The target is the flagellar protein FliT from Brockia lithotrophica. Its binding site lies on helices and mixes charged side chains with nonpolar ones.

Target sequence: MRGREGSSDTEEILAAWQKLTEDVRRSLAQDDLSGVLAALEARERWISAYGNTLSRALAEASRISLREKLLAEEEALRSALEDRRRALLAALEELRTRTRAERSYTAQSREEGGFPSGGLVDHKG

Starting nanobody: EVQLVESGGGLVQAGGSLRLSCVASGITQFSEYVAWYRQPPGNERDWVATIFDGYTFYADSVKGRFTVSRDNAKNTLYLQMNSLEPEDTATYYCWDRDRKIWGQGTLVTVSS

Here is the predicted structure of the unmutated complex.
Amino acid sequence: MRGREGSSDTEEILAAWQKLTEDVRRSLAQDDLSGVLAALEARERWISAYGNTLSRALAEASRISLREKLLAEEEALRSALEDRRRALLAALEELRTRTRAERSYTAQSREEGGFPSGGLVDHKG
Amino acid sequence: EVQLVESGGGLVQAGGSLRLSCVASGITQFSEYVAWYRQPPGNERDWVATIFDGYTFYADSVKGRFTVSRDNAKNTLYLQMNSLEPEDTATYYCWDRDRKIWGQGTLVTVSS
């Protein structure tokens, strides 16, 4: 049996994209960085397989308002992800500065002893 | 040889529940992108719910009332339908999107 293509298939493709994108936003709002990475990976797999279908659905003139909304939401998501990346980089620099200061203070005020290690890996996004 | 077979349809009163099943044969596993569609009498086939890579998506008309799931060990898709309304009356089909294979359909009739 063959179903009618276009409108119902298009609704499915659009709903999938919106849900995958919302899951990235939700994970980001919850500070669940491993969840953000998993959701981004799922979105990448989806777009690799179905991105041309999404582009065709959004190219229809009847969907201009939807396309503009989705583009704005995508820009907001990119901005939120960049803000998070910037915050993580700033936190890492703060840790490096404190570790350097701790080593300098320890070296000046005590005999030889263990210095704090700065080799912690904590980036997830 | 590859077949999808839906079951679980029937007559139910408004407010009732049904659970549909779709069993695949001739393949070892459904693809990662599988869906339920329905065709109301005299109307076009409409999307209902989808599973992609463990994610679930729903048409607005069924959100909160229907739940789609899969059991890969049994090679089966499910659609749990709660709070059924007369507007849910349709033939329900499962769809393996990557293989482009439709099931034969199972009729759900919701009486008021």

Numbering is sequential along each chain and follows no antibody scheme. The site includes the target's acidic D9, E11, E12 and D23, basic K19 and R45, aliphatic I13, A15, A16, L20 and A42, and aromatic W46 and Y50. All structures and shifts in binding described here are computed, and none has been checked by experiment. Each variant makes replacements in the template, the best nanobody so far.

What does A59V do in CDR2?

It comes out about level with the template in the prediction. Alanine and valine both merely graze target E11, so the added bulk seems to find little use. Binder Y33 picks up a contact with target W46, but the starting design remains the template.

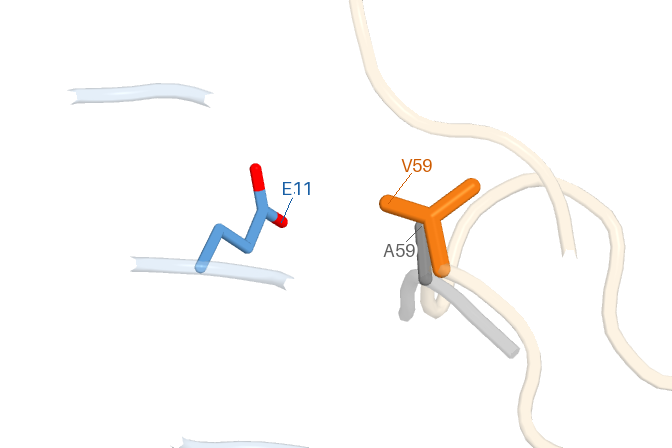
A59V beside target E11, with the old side chain gray, the new one orange and the target's residues blue. Dashes in these pictures mark polar contacts in a single prediction; only those that persist from model to model count as bonds in the text.

How do Y33F, Y55V, T56L and F57W fare together?

This variant comes out far behind in the prediction. In the template, binder Y33 rests against target E12 and Y50, binder Y55 against target L20, D23 and A42, and binder F57 against target A16, K19 and L20. Binder T56 only brushes target K19. The variant cannot be placed reliably, and no single replacement can be blamed.

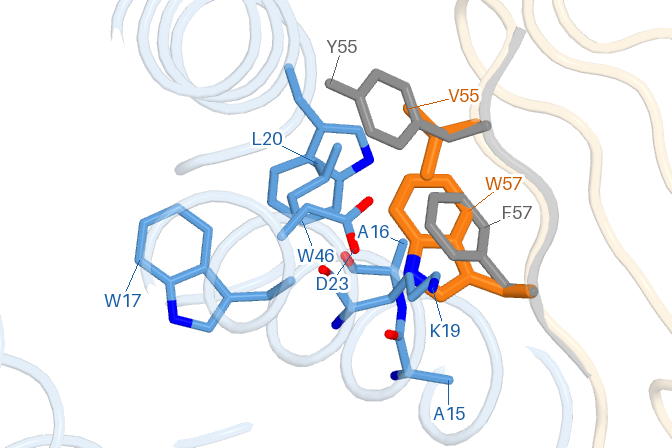
F57W and Y55V laid onto the template's pose, near target A16, K19, L20 and D23.

What happens with D53Y in CDR2?

The prediction puts it far behind. Binder D53 forms a salt bridge with target R45, while the tyrosine variant has no dependable bound arrangement. Trading a compact negative group for a large neutral ring probably removes a pairing that helps locate the loop.

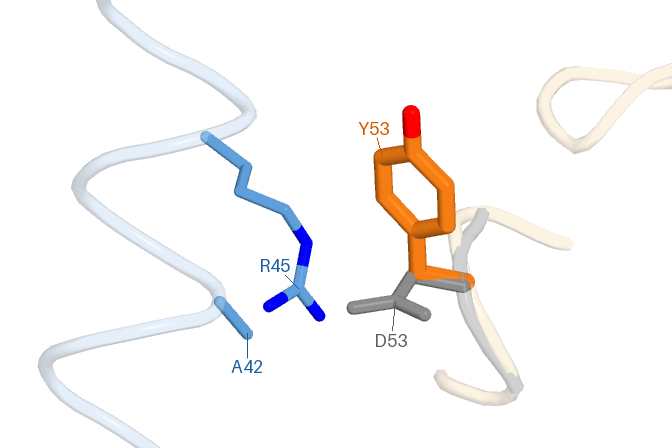
D53Y overlaid on the template's pose, with target A42 and R45.

What about combining Y33L, Y55E, F57W and R97Y?

The combination lands far behind, without a trustworthy modelled complex. It alters the aromatic residues facing target Y50 and L20, and removes the salt bridges from binder R97, in CDR3, to target D9 and E12. Losing a positive charge beside those acids is a plausible cost, though the replacements cannot be separated here.

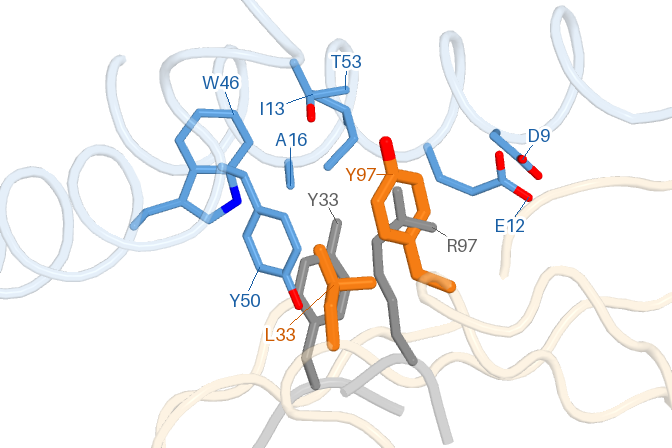
R97Y and Y33L among target D9, E12, I13, W46 and Y50.

How does T50L compare?

It comes out behind in the prediction. Binder T50, in CDR2, sits against target E12 and hydrogen-bonds to it; with leucine, the nanobody's placement becomes uncertain. One reading is that a larger, nonpolar side chain crowds the charged glutamate.

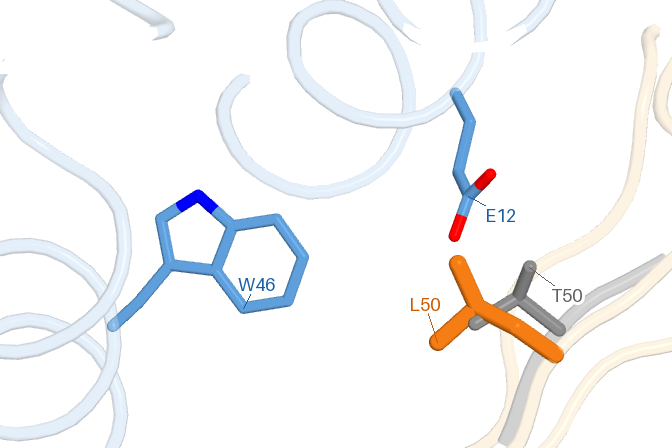
T50L near target E12 and W46.

What does Y55V do on its own?

This variant comes out ahead in the prediction and becomes the template. The tyrosine reaches target L20, D23 and A42, whereas valine lies against target K19 and L20. A compact nonpolar group may fit better beside the leucine and the hydrocarbon stem of the lysine. Its earlier appearance in a losing group shows how a combination can hide a useful replacement.

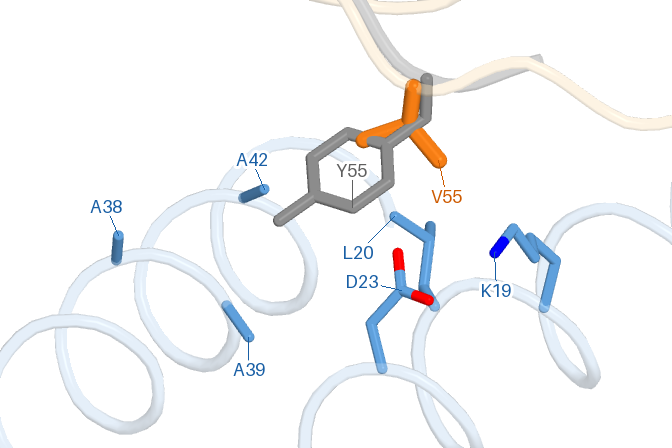
Y55V with target K19, L20, D23 and A42.

With V55 in place, how does R97T fare?

It falls far behind in the prediction. Binder R97 pairs with target D9 and E12 and leans on target Y50, and no convincing complex emerges with threonine. Short and neutral, threonine presumably lacks both the reach and the charge that this acidic patch favors.

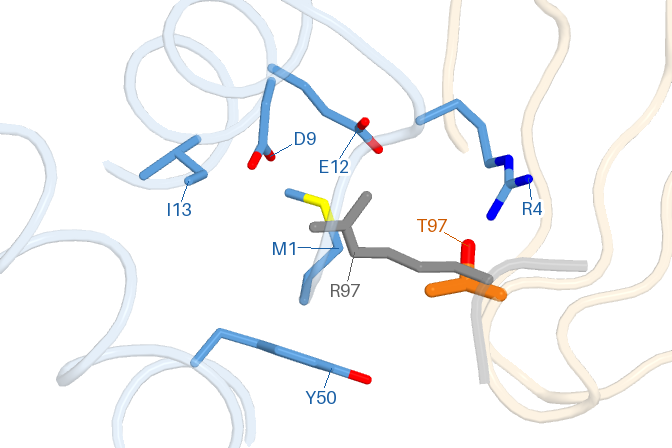
R97T with target D9, E12, I13 and Y50.

What comes of adding a hydroxyl through F57Y?

In the prediction, the variant comes out far behind. Binder F57, in CDR2, covers target A15, A16 and K19. A hydroxyl may be hard to accommodate on that largely nonpolar surface, although there is no reliable structure of the variant to show this.

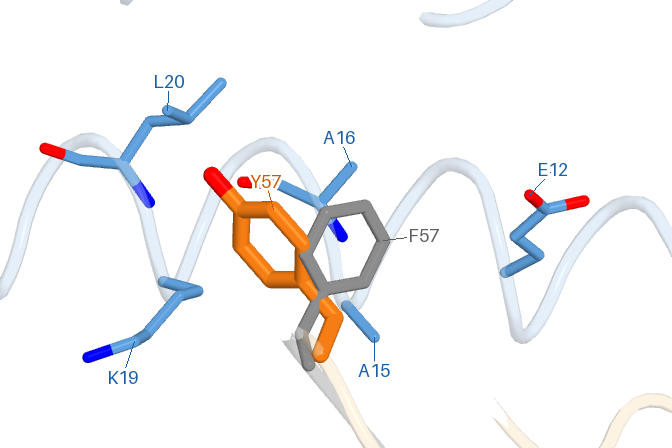
F57Y laid onto the template's pose, by target A15, A16, K19 and L20.

What is the joint effect of Q29S, F30L, F52W and D98G?

They come out ahead in the prediction, and all are carried into the new template. Binder F52 touches target R45 and W46; the broader tryptophan keeps those contacts and extends to target L20 and A42. Binder positions 29 and 30, in CDR1, have no lasting contact before or after, while D98G gives up a hydrogen bond to target Y50. Elsewhere, binder R97 gains contact with target I13, and binder V55 loses touch with target K19. The wider coverage by tryptophan is an appealing explanation, but the credit belongs to the group.

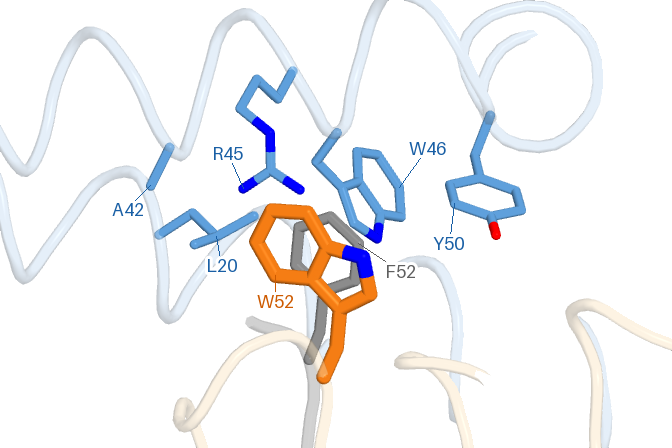
F52W among target L20, A42, R45 and W46.

How does F57Y behave in this template?

Again it comes out far behind in the prediction. Phenylalanine here rests on target A16 and K19, and tyrosine leaves the binding geometry unresolved. Seeing this in both backgrounds suggests that the hydroxyl itself is poorly tolerated.

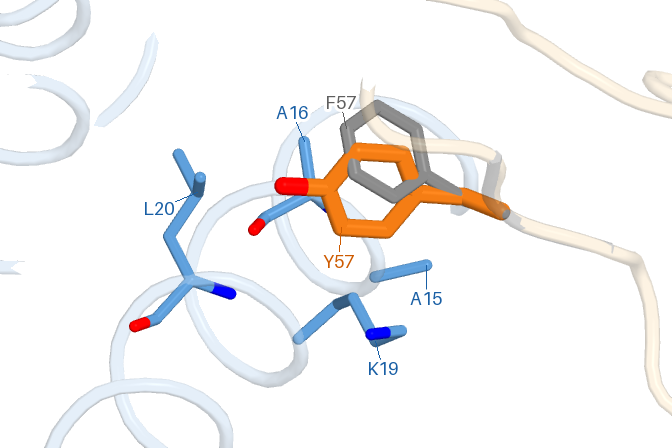
F57Y overlaid on the template's pose, with target A15, A16, K19 and L20.

What if A35K, W52M, V55A and F57L are made at once?

The prediction leaves this variant far behind, with no credible placement. Binder A35 only skims target E12, while binder W52, V55 and F57 together cover a surface running from target A16 and K19 across L20 to W46. Shrinking them may strip away packing, and lysine may not fit at position 35, but their separate effects are unknown.

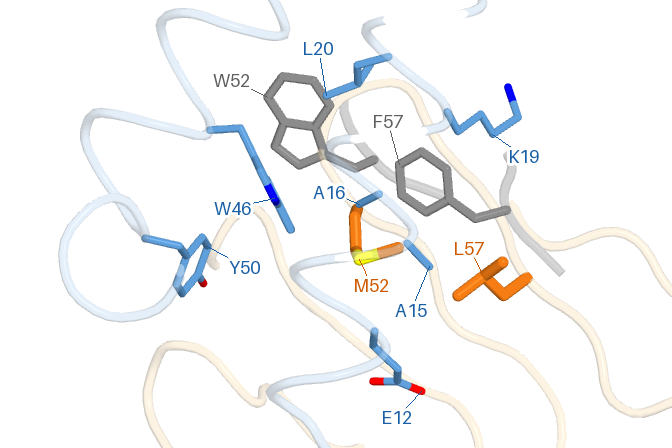
W52M and F57L near target A16, K19, L20 and W46.

And F57L alone?

It comes out behind in the prediction. Leucine retains the phenylalanine's contacts with target A16 and K19 and adds A15, but binder V55 loses its contact with target L20. The flat ring may support the loop's packing better than a branched side chain does.

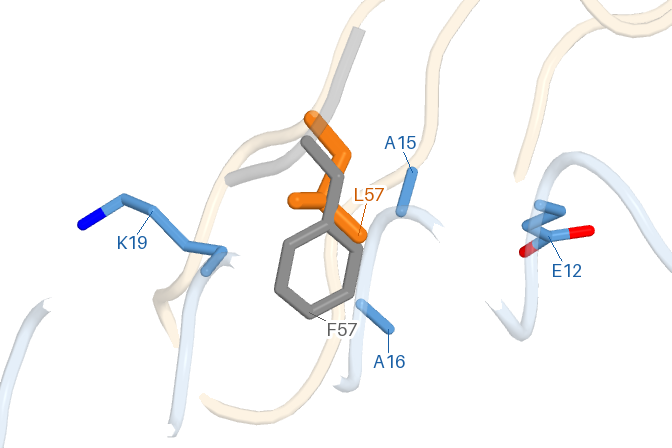
F57L beside target A15, A16 and K19.

What follows from removing a side chain with T50G?

The variant comes out ahead in the prediction and takes over as the template. Glycine gives up the threonine's hydrogen bond and packing with target E12 and makes no persistent contact itself. Binder V55 regains target K19, while the binder's framework R45 loses a backbone hydrogen bond to target S8. These contacts do not readily explain the gain. Taken with T50L, the result suggests that less bulk here lets neighboring residues settle more comfortably.

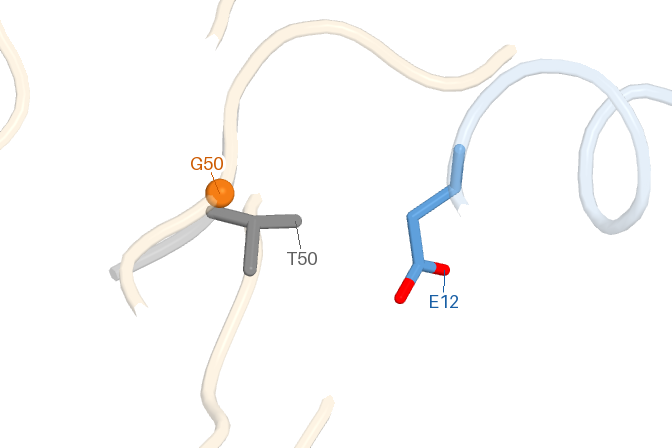
T50G next to target E12.

How does F57L fare alongside G50?

This time it comes out far behind in the prediction. Binder F57 lies over target A15, A16 and K19, and the leucine variant finds no well-defined position. The interface may depend more heavily on the ring once the threonine is gone.

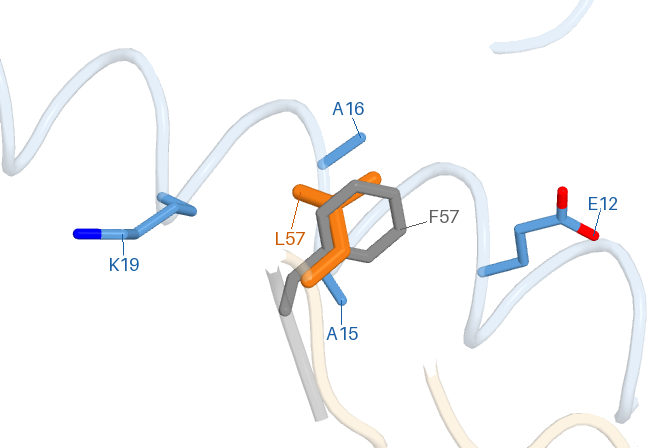
F57L with target E12, A15, A16 and K19.

What does the charge reversal E32R do in CDR1?

It drops far behind in the prediction. Binder E32 has no consistent contact with the target, yet the arginine variant cannot be placed with confidence, so direct contacts offer no explanation. Repulsion from target R45 is one possibility.

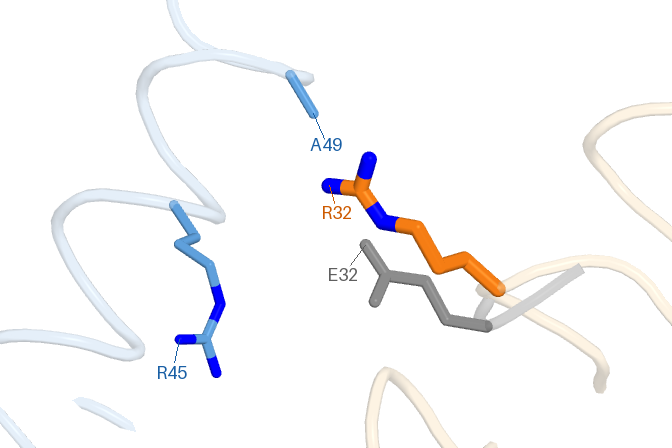
E32R with target R45 and A49.

What happens with D53I?

The variant comes out far behind in the prediction, and the template stays. Isoleucine cannot reproduce the salt bridge from binder D53 to target R45, and the modelled complex is unreliable. Since tyrosine fares similarly, the negative charge is probably what matters.

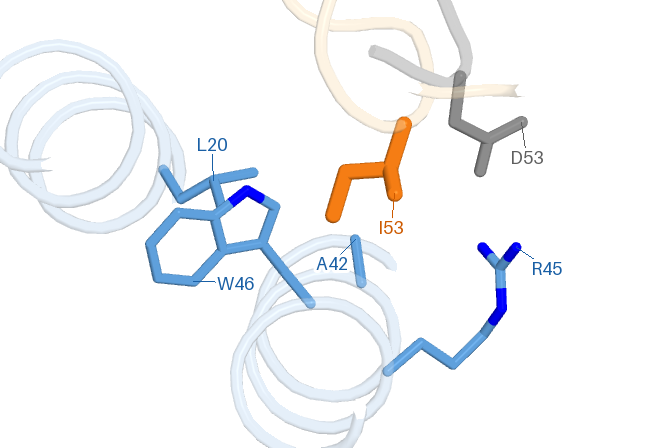
D53I laid onto the template's pose, near target L20, A42, R45 and W46.

Which design is best overall?

The nanobody carrying Q29S, F30L, T50G, F52W, Y55V and D98G comes out far ahead of the start in the prediction, with a moderately confident modelled interface.

Its sequence: EVQLVESGGGLVQAGGSLRLSCVASGITSLSEYVAWYRQPPGNERDWVAGIWDGVTFYADSVKGRFTVSRDNAKNTLYLQMNSLEPEDTATYYCWDRGRKIWGQGTLVTVSS

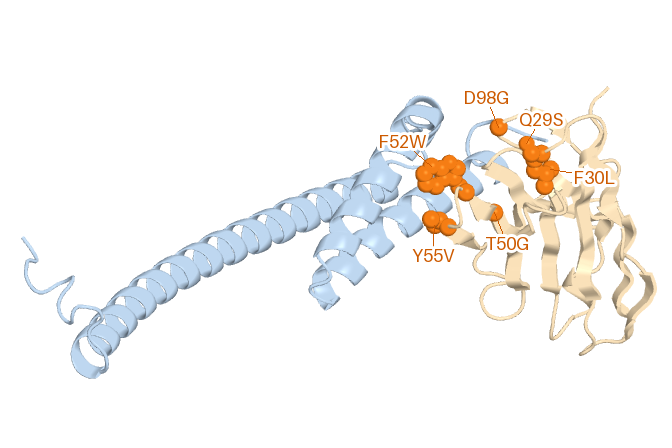
The whole final complex, with the target pale blue, the binder pale orange and side chains that differ from the start as orange spheres.

What does this target want from a binder?

The predictions favor complementary charges around a nonpolar center. Binder R97 pairs with target D9 and E12, and binder D53 with target R45. Between them, the favored CDR2 has a plain phenyl ring at 57 over target A15, A16 and K19, and a compact valine at 55 against target K19 and L20. Tryptophan at binder 52 spans target L20, A42, R45 and W46, though its benefit is never isolated.

In the model, binder Y33 and Y37 also hydrogen-bond to target E12. Binder W47 lies along target E11, E12 and A15 and makes a backbone hydrogen bond to target S8. None of these binder residues is tested alone.

The predictions prefer glycine at binder 50 and argue against bulk there. They also disfavor neutral replacements at 53 or 97, tyrosine or leucine at 57, and arginine at 32.